Mutating a minibinder against an Aquificota thioesterase domain

The target was a thioesterase domain-containing protein from Aquificota. Its site combined an exposed strand, running from Val54 to Tyr62, with a neighbouring helical surface bearing His20, Ser21, Pro24, Arg25 and Glu28.

Target sequence: MIYSRKVFFYETDAQGIVHHSNYPRYFEEARGYFLEKNGLPYEKVRDELKLDVVLLELIVKYKKFLKFGDIFYIKMYPKVLNKYFFKFEYILTNQNNNIICTGETKHCFVKKENKKMLSIPKEFLRIIEQNTIR

Starting minibinder, 81 residues: GEVELRIRQDLEAERDGANEKLEPSPPSEIEAIFITAHLRSFIDINGATVIAIARVSPTVYKALVRVDGETRVRTFTVEVS

In silico complex, binder last:
């Protein structure tokens, strides 16, 4: 599954270069897109399942730059770590297929009402399994 | 060159609250801006305020973040290499 869009002007500095802190936000957009396409949009997780998805760790390896007017593409690879933790790996490329950055995020679920950590919901495990076959 | 950034929330330090003692050296202004911007993207909560950043080694920083409605300060470890 690939998430893509054009770089917005407000994401760039005076030279048209994307601010580094935007890349984690692009990863967040890709996570939202992934969940939505698999029938678990964040509003369903929050409102129906009464859960929050917590971001526990972020790793970004910055290699090149995006510029205003570029189109970026994110390939995202989910993986279960154990019954509580899961991760996403990200490869972000531009329209010329150059690798711009890579990343990794680690997550868990908590109950919205008391922030108590829970095991990964079965519905989410099914989505991960459906998207990790090589 | 390439830069690697790592951010994580310190679960153990949250248990002990806001009395976390950050190590002695402040970051430069440029480092503080860079780290704050990434913490803002990482946390992505409108009511979150980065209240302190300290360098604890050449590449490792500790940050304290207050979130509106929470009684305890969250602690984060940031590594830039």
């Amino acid at each position: 599954m690939i998430y893509s869009r054009k770089v917005f002007f407000y994401e760039t500095d005076a030279q048209g270069i994307v601010h580094h802190s935007n890349y984690p936000r692009y990863f967040e957009e890709a996570r939202g897109y992934f969940l939505e396409k698999n029938g678990l949009p964040y509003e369903k997780v929050r409102d129906e399942l009464k859960l929050d998805v917590v971001l526990l760790e972020l790793i970004v390896k910055y290699k090149k730059f995006l510029k205003f007017g570029d189109i970026f593409y994110i390939k995202m690879y989910p993986k279960v770590l154990n019954k509580y933790f899961f991760k996403f790996e990200y490869i972000l490329t531009n329209q010329n297929n150059n690798i711009i950055c890579t990343g990794e995020t680690k997550h868990c679920f908590v109950k919205k009402e008391n922030k108590k950590m829970l095991s990964i919901p079965k519905e989410f495990l099914r989505i991960i399994e459906q998207n990790t076959i090589r | 060159g390439e830069v690697e950034l790592r951010i994580r929330q310190d679960l153990e330090a949250e248990r002990d609250g806001a009395n976390e003692k950050l190590e002695p050296s402040p970051p430069s202004e440029i480092e503080a801006i860079f780290i704050t911007a990434h913490l803002r993207s990482f946390i992505d909560i409108n009511g979150a305020t980065v209240i302190a950043i300290a360098r604890v080694s050449p590449t490792v920083y500790k940050a304290l973040v207050r979130v509106d409605g929470e009684t305890r300060v969250r602690t984060f470890t940031v590594e830039v290499s």

The binder's first strand paired with the target strand, joining binder Val3, Leu5 and Ile7 to target Tyr62, Val60 and Leu58 through backbone hydrogen bonds. The binder's helix lay alongside, facing target His20, Ser21 and Arg25. All structures and binding outcomes here were computed predictions, not measurements. Each mutant was made from the best design so far and compared with it.

Mutant 1. Introduced into the starting design, H38I and S41A produced a predicted loss in binding. In the binder's helix, His38 had hydrogen-bonded to target Tyr62, and Ser41 to target Arg25 and the Ser21 backbone. Isoleucine and alanine still packed against this surface, but their side chains cannot form hydrogen bonds. Stripping both polar groups at once may explain the loss, though neither mutation was isolated.

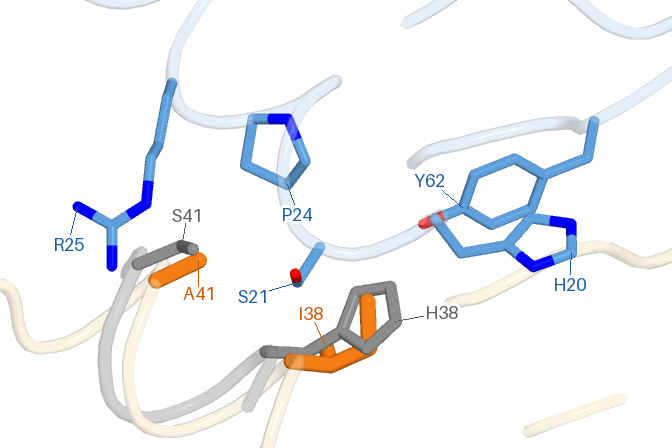
H38I and S41A near target His20, Ser21, Pro24, Arg25 and Tyr62, with old side chains gray, new ones orange and target residues blue. Throughout, dashed lines are the polar contacts of just the one model drawn; the text follows the consensus of the predictions, so the two can differ.

Mutant 2. Here L5I and F34Q were examined, and predicted binding was diminished. Binder Ile5 kept the strand's backbone bond to target Val60 and packed against Tyr62. In the loop before the binder's helix, Gln34 found no steady partner where phenylalanine had rested on target His20. Binder Asp44 also lost its salt bridge to target Arg25, suggesting a looser hold on the helical surface.

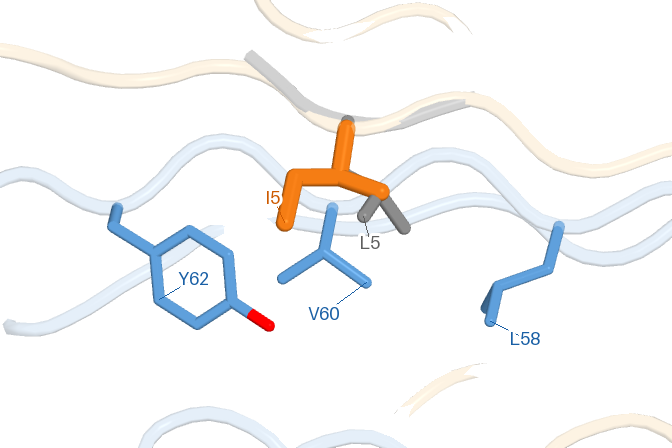
L5I beside target Leu58, Val60 and Tyr62.

Mutant 3. The F34D mutant was predicted to be a far better binder than the starting design. Ring packing against target His20 gave way to a hydrogen bond from the binder's backbone to that residue. Binder Leu5 and Ile33 gained packing on target Tyr62, and Leu11 on target Leu56, while Asp44 no longer sat close to the like-charged target Glu28. The small aspartate probably let the loop, and the binder around it, settle more closely. F34D was carried forward.

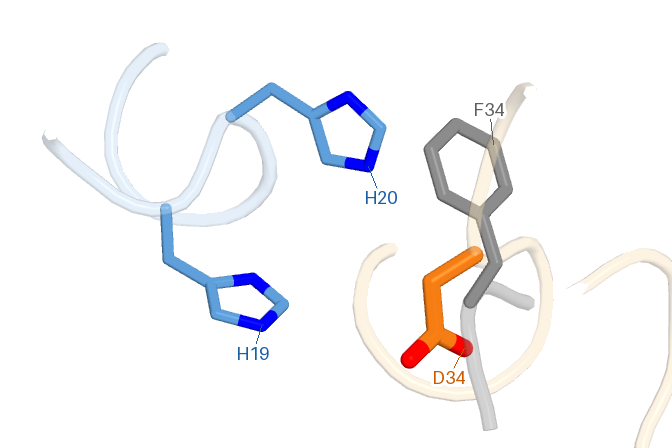
F34D beside target His19 and His20.

Mutant 4. Introduced into the best design so far, E4L, I7Y and F42H produced a large loss in predicted binding. Binder Glu4 had lain against target Ile59, Ile7 against Leu58, and Phe42 across Leu55 to Leu58. The mutant could not be placed reliably, so its contacts were unknown. Larger or more polar groups may have fitted poorly against these leucines.

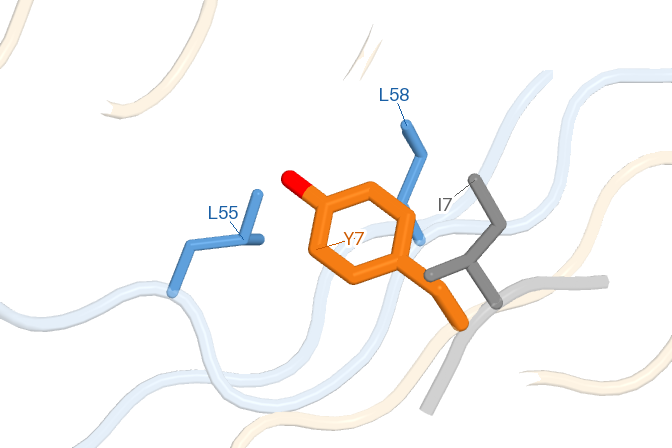
I7Y beside target Leu55 and Leu58.

Mutant 5. When I7R and A37I were examined, predicted binding was greatly diminished. Binder Ile7 had packed on target Leu58, while Ala37, in the helix, only grazed target Ser21. No trustworthy binding arrangement emerged. Arginine would bring a charge against a nonpolar side chain, a plausible cost, although added bulk at position 37 could also have mattered.

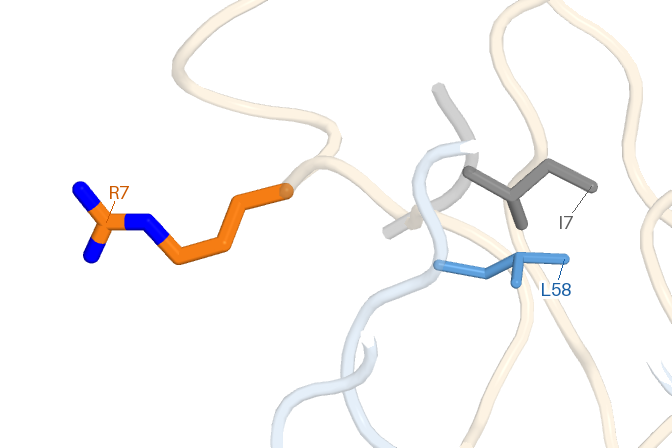
I7R near target Leu58, with the mutant laid onto the earlier design's pose.

Mutant 6. The mutant carrying E2Y, D34E and D44V was modelled as a far worse binder than the best design so far. Binder Tyr2 packed on target Tyr62 but gave up glutamate's salt bridge to Lys63. Val44 likewise lost the bridge to target Arg25. Glu34 retained its negative charge, yet lost the backbone bond to target His20 and merely brushed His19. Polar anchors thus vanished across the site, probably a cumulative cost.

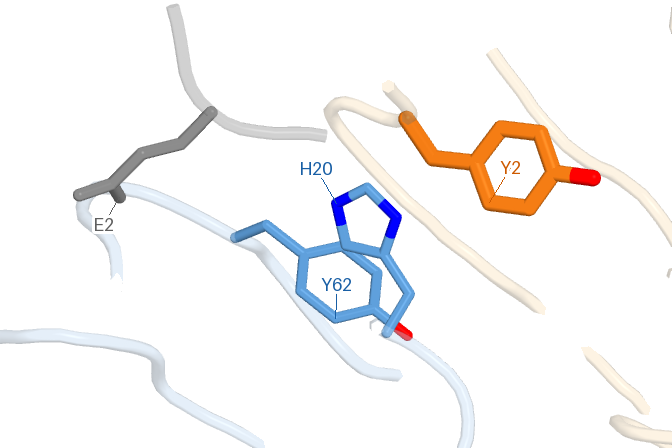
E2Y near target His20 and Tyr62, with the old binder laid onto the new pose.

Mutant 7. Together, Q9F, H38V and S41D produced a gain in predicted binding. Binder Phe9 kept the strand's backbone bond to target Leu56 and added packing on Val54 and Leu56, nonpolar partners well suited to a ring. Asp41 exchanged serine's hydrogen bonds for a salt bridge with target Arg25. Val38 packed only on target Ser21, surrendering histidine's bonds to His20 and Tyr62. The additions apparently outweighed the losses, and all three mutations were carried forward.

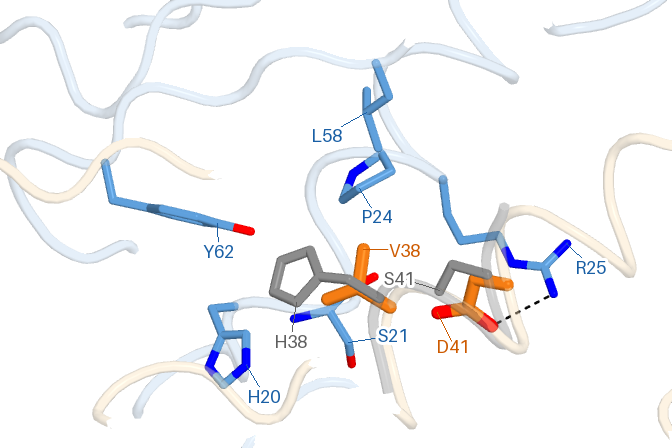
H38V and S41D among target His20, Ser21, Pro24, Arg25, Leu58 and Tyr62.

Mutant 8. Here D34N and A37M were examined, and computed binding was diminished. Binder Asn34 preserved the backbone bond to target His20, and Met37, like alanine before it, made only glancing contact with target Ser21. The contacts did not explain the decline, which could reflect either the lost charge or the added bulk.

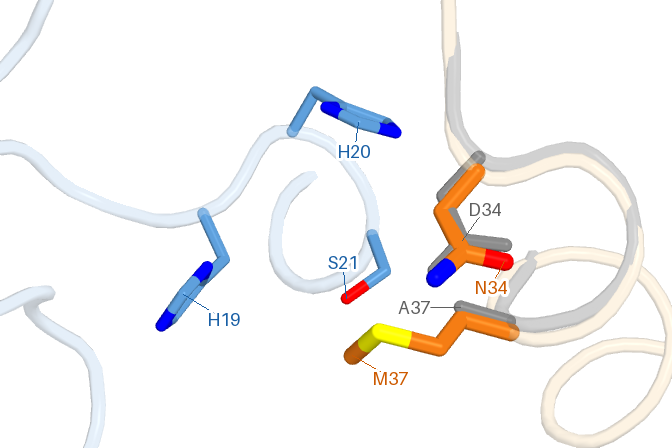
D34N and A37M near target His19, His20 and Ser21.

Mutant 9. The mutant with R8E, F42Q and D68A was predicted to bind far worse than the best design so far, and its placement was uncertain. Binder Arg8 had lain against target Glu57, so glutamate there would face a like charge. Gln42 put a polar amide where a ring had covered the target's leucines, and Ala68 removed a loop's salt bridge to target Lys115. Their separate effects were unresolved.

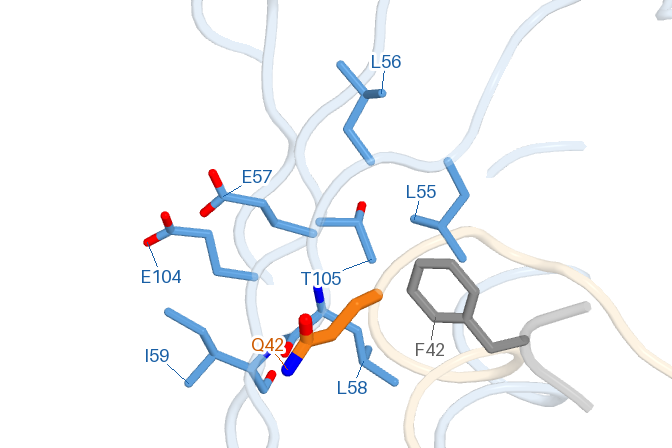
F42Q near target Leu55 to Ile59, Glu104 and Thr105, with the mutant laid onto the earlier design's pose.

Mutant 10. Introduced together, L5E, F9N and F42I produced a large predicted loss in binding. Binder Leu5 had paired with target Val60, Phe9 had covered Val54 and Leu56, and Phe42 had spanned Leu55 to Leu58. The mutant found no dependable position on the target. Glutamate and asparagine both favour strands less than the residues they replaced and are polar, so strand pairing may have suffered along with packing.

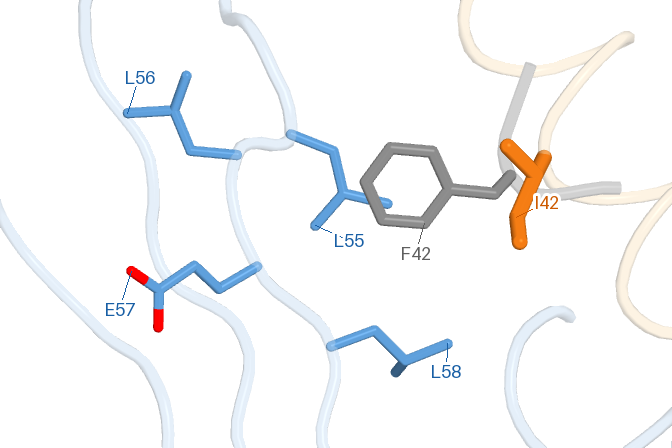
F42I near target Leu55 to Leu58, with the mutant laid onto the earlier design's pose.

Mutant 11. Next E29I and A32G were examined, and predicted binding was enhanced. Both lay in the loop preceding the binder's helix. Position 29 had no steady target contact before or after, and position 32 only skimmed target His20 in either form. Direct contacts offered no explanation, though glycine's flexibility might have eased the loop's fit. Both mutations were carried forward.

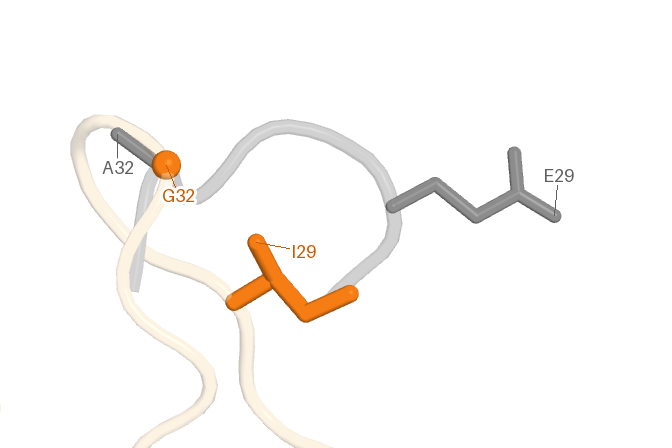
A32G and E29I, with no target residue close enough to be drawn.

Mutant 12. The mutant bearing A37S, D41A and I45S was predicted to bind about as well as the best design so far, and was not kept. Binder Ser37 remained marginal, and Ala41 still touched target Arg25 without the salt bridge. Ser45 traded packing on target Pro24, Glu28 and Leu55 for a hydrogen bond to Glu28. Either that bond compensated, or the lost contacts had contributed little.

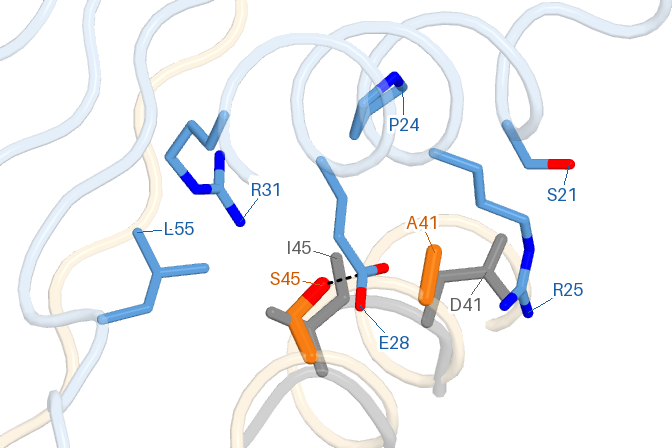
I45S and D41A near target Ser21, Pro24, Arg25, Glu28, Arg31 and Leu55.

Mutant 13. Introduced into the best design so far, F9E and N46I produced a large loss in modelled binding. Binder Glu9 kept the backbone bond to target Leu56 but lost the packing on Val54 and Leu56. In the helix, Ile46 touched target Arg46 in place of asparagine's hydrogen bond to the Leu55 backbone. Binder Asp34 and Asp44 also lost their bonds to target His20 and Arg25, suggesting that the disturbance spread across the interface.

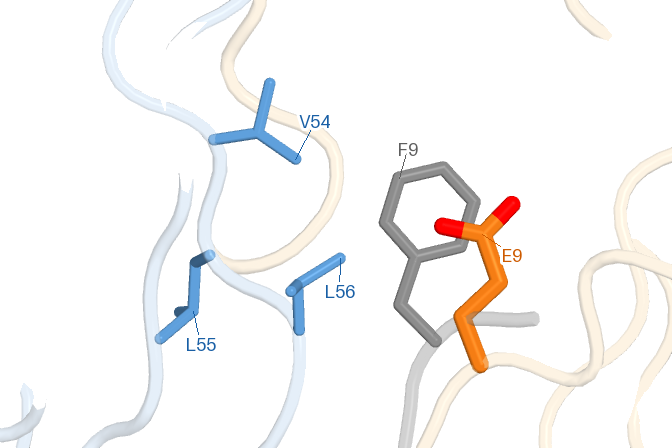
F9E beside target Val54, Leu55 and Leu56.

Mutant 14. Here E2D was examined, and predicted binding was essentially unaffected. Near the binder's N terminus, the shorter aspartate kept the salt bridge to target Lys63 and also touched Lys61. Either acid seemed able to serve these flexible lysines, and Glu2 stayed.

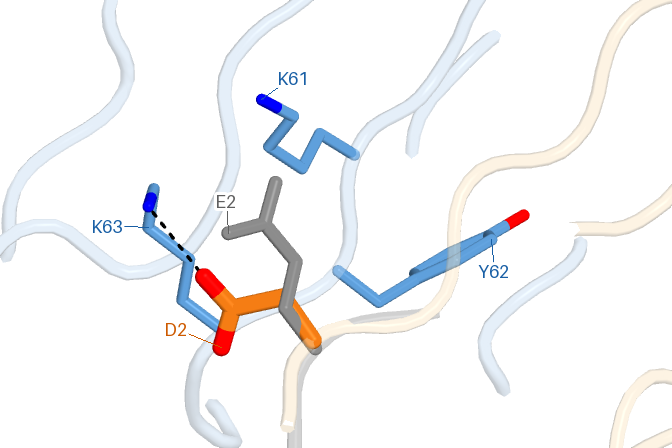
E2D beside target Lys61, Tyr62 and Lys63.

Mutant 15. The V38H mutant was computed to be about as good a binder as the best design so far. Restoring the binder's histidine recovered packing on target His20 and Pro24 and the hydrogen bond to Tyr62, while binder Ile33 lost contact with His20. Val38 stayed. This reversal suggested that mutant 7 owed its gain to Q9F, S41D or both, and that the histidine's bond was dispensable in this setting.

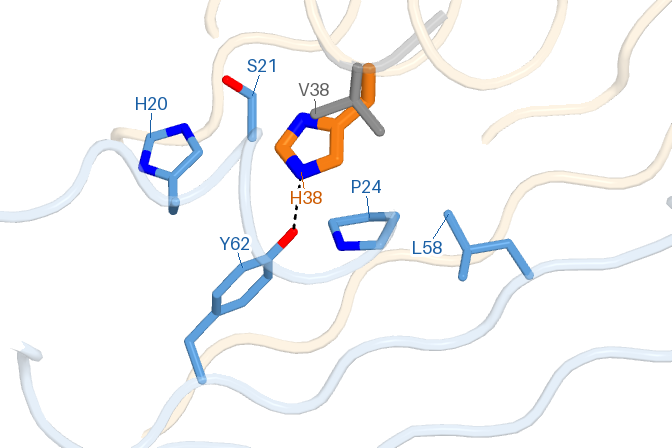
V38H among target His20, Ser21, Pro24, Leu58 and Tyr62.

Mutant 16. Introduced as a pair, R8H and F42I produced no net change in predicted binding and were not kept. Binder His8 stayed against target Glu57 and added a hydrogen bond to it. Ile42 retained packing on target Leu58 but no longer reached Leu55 or Leu56, and binder Asp34 lost its bond to target His20. Since isoleucine was tolerated here, the strand mutations became the likelier cause of mutant 10's loss.

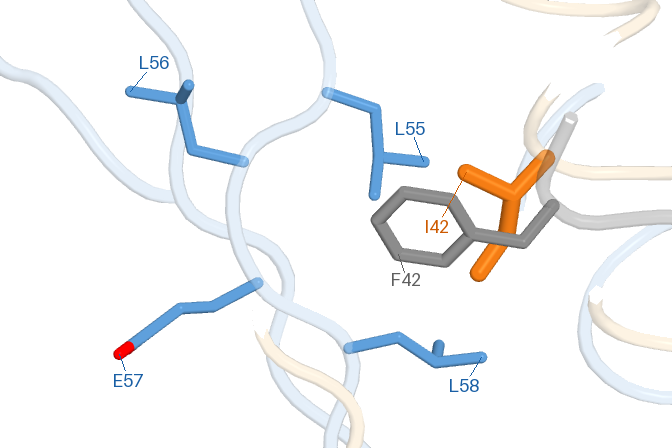
F42I beside target Leu55 to Leu58.

Mutant 17. When I7V and D68S were examined, predicted binding was about the same, and neither was kept. Binder Val7, still a good strand former, held the backbone bond to target Leu58 without the packing. Ser68 shed both the salt bridge to target Lys115 and an unfavourable closeness to target Asp52, effects that may have cancelled.

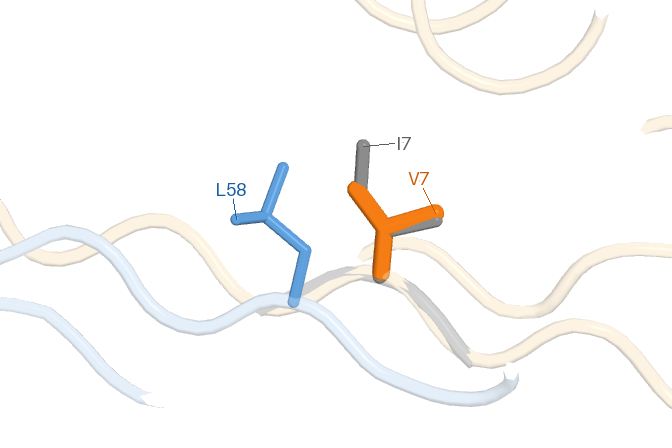
I7V beside target Leu58.

Mutant 18. The mutant with F9M, D41N and F42W was predicted to be a worse binder than the best design so far. Binder Met9 kept its backbone bond but lost the packing on target Val54 and Leu56. Asn41 bonded to the target's Ser21 backbone instead of bridging to Arg25. Trp42 covered target Leu55 to Leu58, yet binder Ile45 and Asn46 lost their packing on Leu55, perhaps displaced by the larger ring.

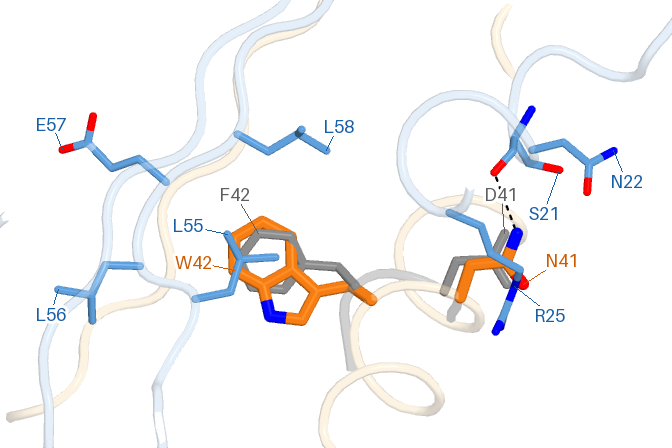
F42W and D41N near target Ser21, Asn22, Arg25 and Leu55 to Leu58.

The best design overall was mutant 11, which carried Q9F, E29I, A32G, F34D, H38V and S41D. It had a confidently modelled interface and was predicted to bind far better than the start.

Final sequence: GEVELRIRFDLEAERDGANEKLEPSPPSIIEGIDITAVLRDFIDINGATVIAIARVSPTVYKALVRVDGETRVRTFTVEVS

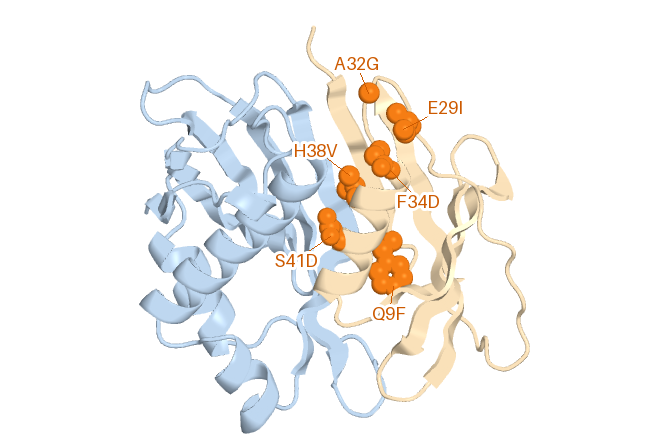
The final complex, with the target pale blue, the binder pale orange and side chains that differ from the start shown as orange spheres.

For this target, the predictions favoured a binder strand paired through positions 3, 5, 7 and 9 with target Tyr62, Val60, Leu58 and Leu56. Nonpolar side chains suited it: leucine at 5, isoleucine or valine at 7, and phenylalanine at 9 over target Val54 and Leu56. In the binder's helix, phenylalanine or isoleucine at 42 suited target Leu58, and Asn46 bonded to the target's Leu55 backbone.

Aspartate at binder position 34, beside target His20, gave the only gain traceable to a single mutation, and Ile29 with Gly32 helped in the same loop. Acids at binder positions 2 and 44 complemented target Lys63 and Arg25, while positions 38, 41, 45 and 68 tolerated alternatives. The predictions argued against charges at binder positions 5, 7 and 9, tyrosine at 7, bulk at 37, polar or oversized residues at 42, and replacing Asp34, although these cautions all came from combined mutations.